The target is UPF0122 protein GX834_04245, from Clostridiaceae bacterium.

Target sequence: MNEMIDPESKHLHICTLLDFYGSLLNDKQREMMTLFYYEDLSLFEISQIKNVSRQAVNSGVHRAVLKLEEFDRELNLVEIFSRNEVLKARLEGAIARSSWPEVEQVLSDWQEVEEPGKGIER

Starting nanobody sequence, numbered sequentially along the chain: QVQLVESGGGLVQAEGSLRLSCLVSGDVFNILSMGWYRQAPGKQREFVARITILGYIFYADSVRGRFTISKDNSKKTLYLQMGSLQPEDTAVYYCRLFTLGSYWGQGTQVTVSS

Folding the sequences together gives this model.
């Protein structure tokens, strides 16, 4: 499914990755990403602040985005967290309706979400 | 589906304090990364503070040490405690969500008199 209709949606997705995985970036990468994605500064403005070329800022941002995407491919925390929040809401609803079959379905679905399968060894 | 309601703005003397609140309605508060922005008359909207869903906190340099962002998941409320206020802090303050789309509150006016 094509989800490239809104540049703001791509921007927000990378902000989400940064929220979850930003601590895994080195300090220079994290600062640059904070300025660009959290503070909404342009590449030019960042280049002035950091006293580097605009090309260097662009390359740094790009490499950091690739790292964040790799972390999520390996750890899958965004998906796991989102699915757990949905399951919690469904469980609360099922309890409010006193629906044992829905509770059982939610618990079955929850077991699938809790299984490790996204590539991380202990 | 998601609504943001800011409150707590008002008129305060320089060096005073205010606490802004942003009540989030909807079922998804716990997966939300949130922040505060402000816009002074005739200026661009600027970043103030952000708290991520994992609890990491970021501040603009102009407010670091004076403002504190926090959230209370049980109350679905984002806070901004503002201290040592100066006339330069006069602005409309906006609550913003980042995680599920770009949602803005309506803003609350903060006016700091000298």
């Amino acid at each position: 499914m094509n989800e490239m209709i809104d540049p703001e949606s791509k921007h927000l997705h990378i902000c989400t990755l940064l929220d979850f995985y930003g601590s895994l970036l080195n300090d220079k990468q994290r600062e640059m990403m904070t300025l660009f994605y959290y503070e909404d500064l342009s590449l030019f403005e960042i280049s002035q602040i950091k006293n580097v070329s605009r090309q260097a800022v662009n390359s740094g941002v790009h490499r950091a985005v690739l790292k964040l995407e790799e972390f999520d491919r390996e750890l899958n925390l965004v998906e796991i967290f989102s699915r757990n929040e949905v399951l919690k809401a469904r469980l609360e609803g099922a309890i409010a309706r006193s629906s044992w079959p829905e509770v059982e379905q939610v618990l079955s679905d929850w077991q699938e979400v809790e299984e490790p399968g996204k590539g991380i060894e202990r | 589906q998601v609504q943001l309601v800011e409150s707590g703005g008002g008129l305060v003397q320089a060096e005073g304090s205010l606490r802004l609140s942003c009540l989030v309605s909807g079922d998804v508060f716990n997966i939300l990364s949130m922040g505060w922005y402000r816009q002074a008359p005739g200026k661009q909207r600027e970043f103030v503070a952000r708290i991520t869903i994992l609890g990491y906190i970021f501040y603009a340099d102009s407010v670091r040490g004076r403002f504190t962002i926090s959230k209370d998941n049980s109350k679905k409320t984002l806070y901004l405690q503002m201290g040592s206020l100066q006339p330069e802090d006069t602005a409309v303050y906006y609550c913003r969500l980042f995680t599920l789309g770009s949602y803005w509150g309506q803003g609350t006016q903060v006016t700091v008199s000298s």

Every structure and outcome described here is a model's prediction, not an experimental measurement.

The first candidate swaps R to I at position 50, in the binder's CDR2. It is predicted to bind far less tightly than the template, the best design so far, which remains the starting nanobody. R50 forms a salt bridge with target D19 and packs against target Y38, whereas the variant has no reliable pose. Isoleucine is short and uncharged, so D19 probably loses an important partner.

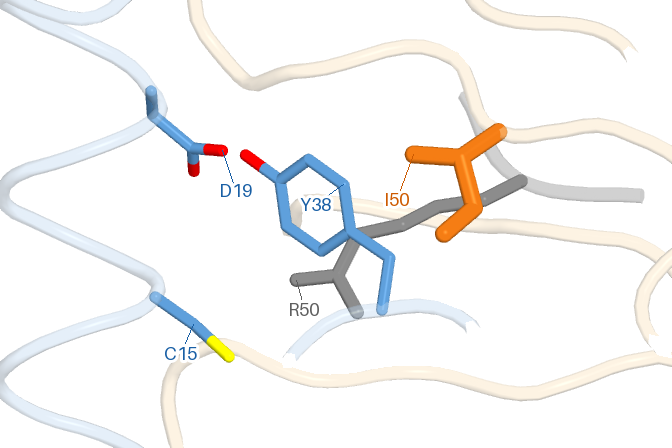
R to I at position 50, with the old side chain gray, the new one orange, and target C15, D19 and Y38 blue. These views use one predicted model apiece and draw its polar contacts as dashes; only those that persist from model to model count as bonds in the text.

Built into the template, F to L at position 98, in CDR3, loosens predicted binding. F98 rests against target L12, and the model cannot place the leucine variant with confidence. Both side chains are hydrophobic, which suggests that the particular shape of phenylalanine matters.

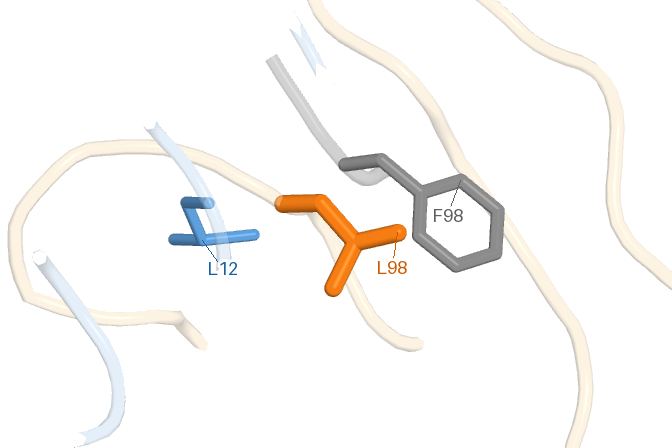
F to L at position 98, beside target L12.

Set against the template, a candidate with R to H at position 96, in CDR3, shows inferior predicted binding. R96 makes a salt bridge with target D40, while the contacts of H96 are uncertain. Histidine is shorter and mostly uncharged at neutral pH, so it is unlikely to keep that pairing.

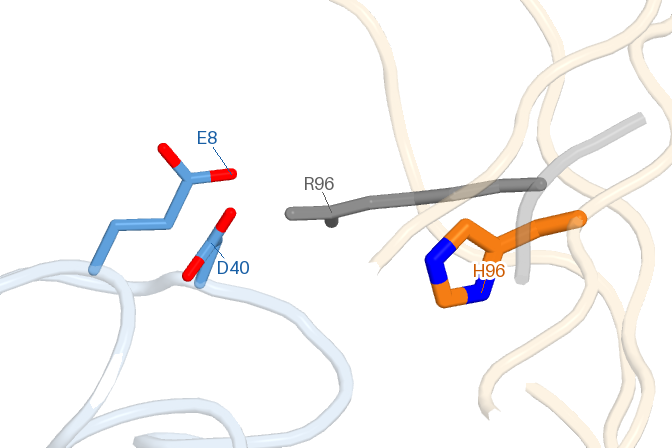
R to H at position 96, with target E8 and D40.

The computed verdict on S to R at position 102, in CDR3, is reduced binding. S102 only grazes target L12, and the variant finds no settled pose. A bulky charged group may be awkward beside leucine, but so slight a contact explains little.

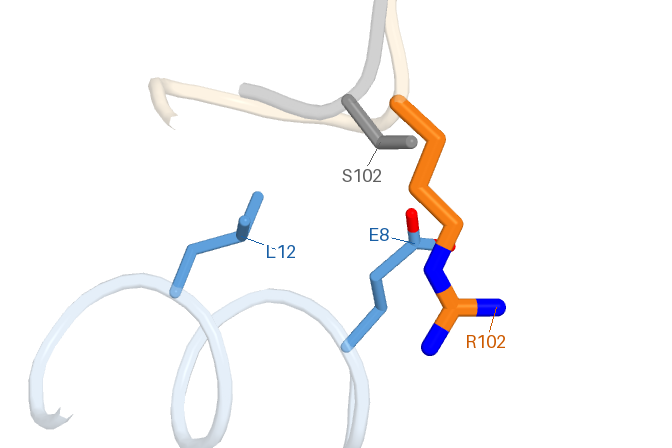
S to R at position 102, overlaid on the template's pose near target E8 and L12.

Swapping F to L at position 58, in CDR2, is expected to leave a weaker binder. F58 packs against target T34 and Y38, and no dependable arrangement emerges with leucine. A broad, flat ring probably covers this patch better than a branched side chain.

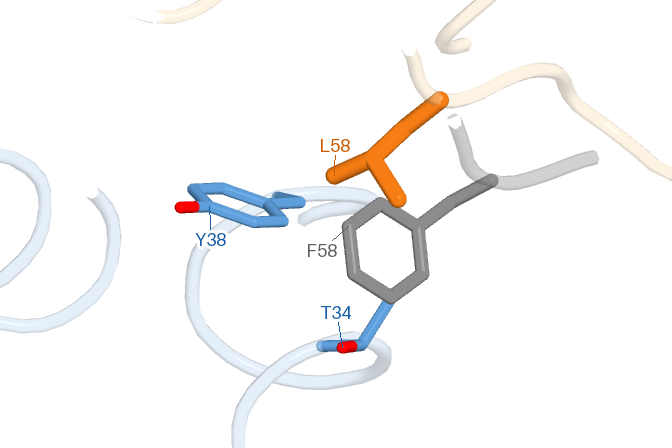
F to L at position 58, with target T34 and Y38.

The next candidate combines R to I at position 50, L to I at position 54, Y to R at position 56 and S to I at position 102. It is predicted to bind less tightly than the template. In the template's CDR2, L54 meets target F20 and Y56 meets target S23, but the new contacts cannot be read reliably. Losing the R50 salt bridge is a plausible cause, though the effects of the swaps cannot be separated here.

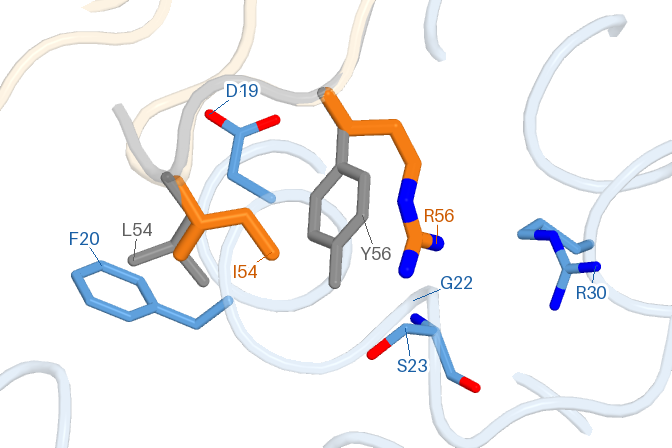
L to I at position 54 and Y to R at position 56, overlaid on the template's pose near target D19, F20, G22, S23 and R30.

Introduced into the template, F to K at position 98 loosens modelled binding. The ring that lies against target L12 gives way to a flexible chain with a charged tip, and the pose becomes uncertain. Lysine is probably a poor match for that nonpolar contact.

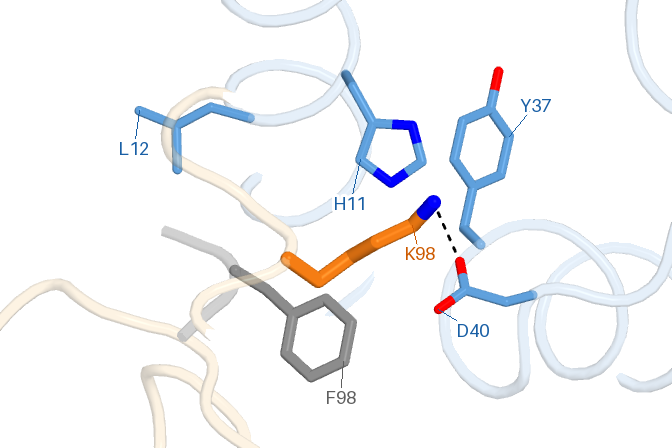
F to K at position 98, among target H11, L12, Y37 and D40.

When F to S at position 98 is compared with the template, its computed binding is inferior. The model offers no trustworthy placement, but small, polar serine seems unable to replace the surface that F98 presents to target L12.

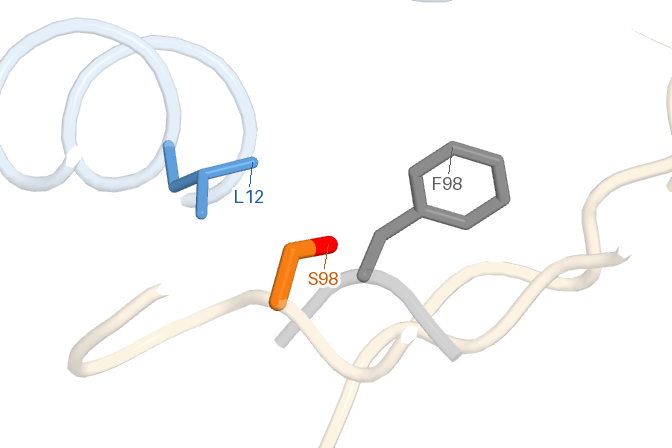
F to S at position 98, next to target L12.

For R to K at position 96, the predicted verdict is reduced binding. Lysine keeps the positive charge, yet no firm pose shows it inheriting the bridge to target D40. Since histidine also falls short, arginine's reach and forked hydrogen-bonding group may matter beyond charge alone.

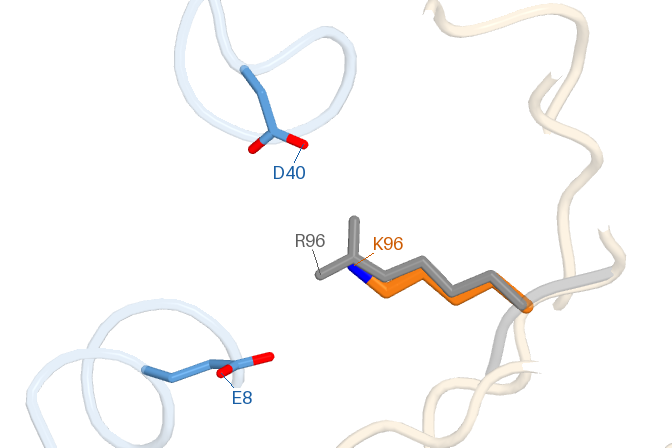
R to K at position 96, overlaid on the template's pose with target E8 and D40.

Swapping N to Q at position 30, I to Q at position 31, R to Y at position 50 and F to E at position 98 is expected to give a weaker binder. In CDR1, N30 brushes target F81, E85 and K88, and I31 packs against target E85. The variant's pose is unresolved. It gives up both the salt bridge to target D19 and the ring against target L12, and either could contribute.

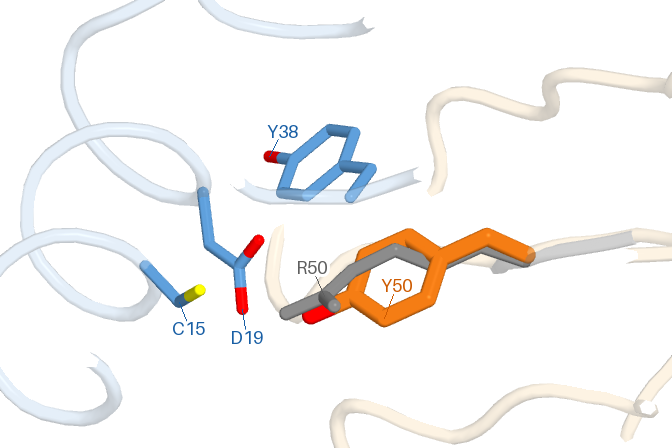
R to Y at position 50, overlaid on the template's pose with target C15, D19 and Y38.

A candidate with F to T at position 58 is modelled as binding less tightly than the template. Where F58 lies across target T34 and Y38, the contacts of threonine cannot be established. It is smaller and more polar than leucine, but both lack an aromatic ring, which again suggests that this patch favors one.

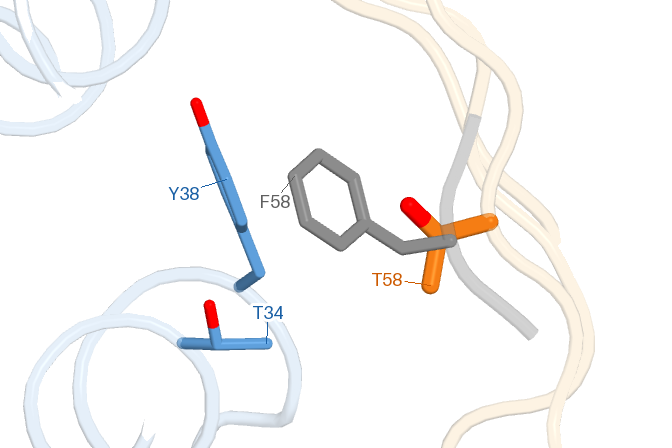
F to T at position 58, with target T34 and Y38.

Another candidate carries N to Q at position 30, I to L at position 31, Y to L at position 56 and F to L at position 98. Built into the template together, these swaps loosen predicted binding. They alter side chains facing target E85, S23 and L12, and leave no clear pose. L98 is already unfavorable alone, so this says little about the other three. The starting nanobody is still the template.

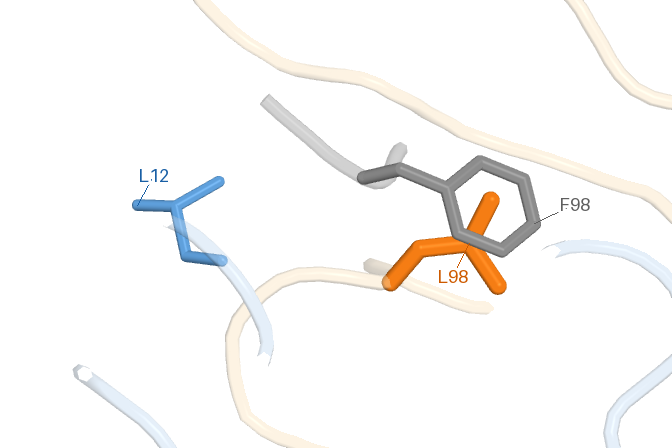
F to L at position 98, one of this candidate's swaps, beside target L12.

Set against the template, F to Y at position 58 shows superior predicted binding, and this candidate becomes the new template. Y58 packs against target T34 and Y38, as F58 does, while the binder's pose shifts. Tyrosine keeps the ring that leucine and threonine lack and adds a hydroxyl. That polar tip may suit the surroundings or favor the shifted pose, but the unchanged partners do not reveal the source of the gain.

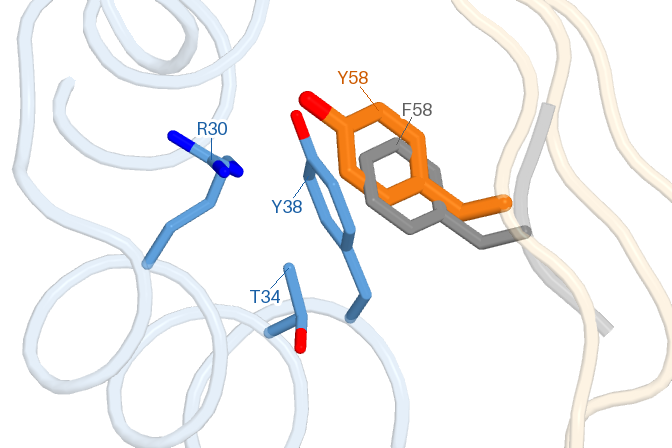
F to Y at position 58, with target R30, T34 and Y38.

The computed verdict on I to V at position 53, in CDR2, is improved binding, so V53 joins Y58 in the template. Both isoleucine and valine sit against target F20 and F81. Valine has the same branched, hydrophobic character with one carbon fewer, and may fit more comfortably against the two rings, though the contacts alone do not distinguish the two side chains.

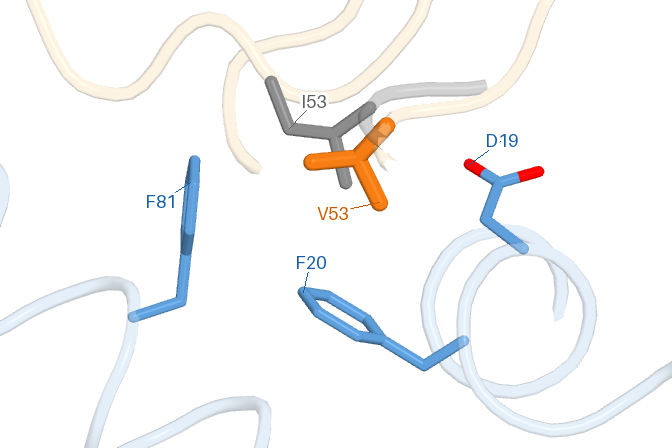
I to V at position 53, with target D19, F20 and F81.

Swapping F to Y at position 98 is expected to leave a far weaker binder, and the template keeps F98. Phenylalanine packs against target L12, while the tyrosine variant cannot be placed reliably. The added hydroxyl may crowd the site or be buried without a hydrogen-bonding partner. The same swap is favorable at position 58, a reminder that the effect of a conservative change depends on its surroundings.

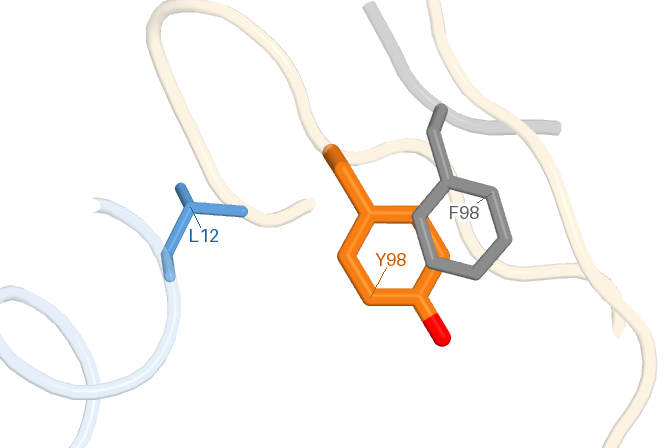
F to Y at position 98, beside target L12.

The next candidate combines L to V at position 54, Y to A at position 56, L to N at position 100 and G to A at position 101. It is predicted to bind more tightly than the template, and all four swaps are carried forward. V54 keeps the packing that L54 makes against target F20. A56 loses the contact of Y56 with target S23 and has no consistent partner. In CDR3, positions 100 and 101 only skim target L12, both before and after. Meanwhile, the binder's unchanged T52 gains a hydrogen bond to the backbone of target D19. Smaller side chains may let CDR2 settle closer to the target, but no single swap can be given the credit.

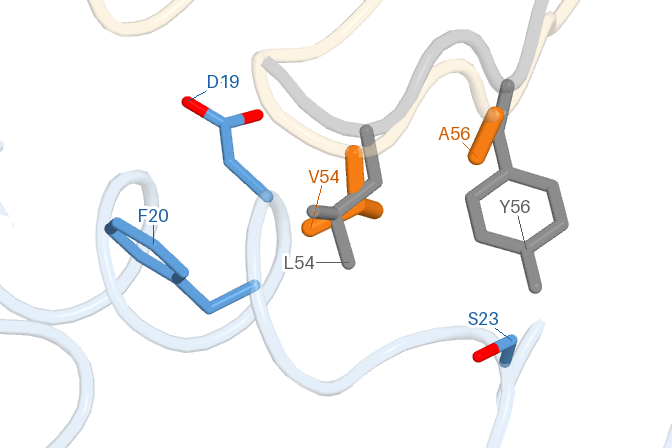
L to V at position 54 and Y to A at position 56, with target D19, F20 and S23.

The best design overall carries V53, V54, A56, Y58, N100 and A101. It is predicted to bind far better than the starting nanobody, and its interface is modelled with confidence.

Final sequence: QVQLVESGGGLVQAEGSLRLSCLVSGDVFNILSMGWYRQAPGKQREFVARITVVGAIYYADSVRGRFTISKDNSKKTLYLQMGSLQPEDTAVYYCRLFTNASYWGQGTQVTVSS

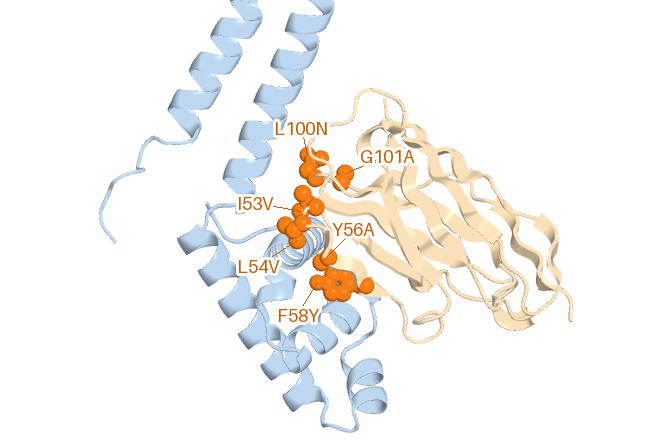
The whole final complex, with the target pale blue, the binder pale orange, and the side chains that differ from the start as orange spheres.

The predictions favor a binder centered on target D19, which sits in a helix. Binder R50 supplies a salt bridge to it while packing against target Y38, and the small polar residues S33 and T52 add hydrogen bonds. Nearby, compact hydrophobic side chains are favored, with V53 against target F20 and F81, and V54, tested only in combination, against F20. Position 58 does best with an aromatic ring, and tyrosine there meets target R30, T34 and Y38 in the final model. A large side chain at position 56 appears dispensable, at least alongside the swaps made with it.

CDR1 extends the final interface: F29 lies against target A89, the N30 backbone forms a hydrogen bond with target E85, and L32 meets target T16, F20 and F81. In the framework, F47 rests on target Y38 and E39, while D61 comes close to the like charge of target E31, a possible liability that remains untested.

In CDR3, the predictions favor keeping R96 and F98, which face target D40 and L12, respectively, in the starting model. Neither is among the main contacts of the final model, yet every replacement tried lowers predicted binding. The changes to avoid are removing the arginine at position 50, losing the ring at position 58, and treating lysine at position 96 or tyrosine at position 98 as a safe substitute.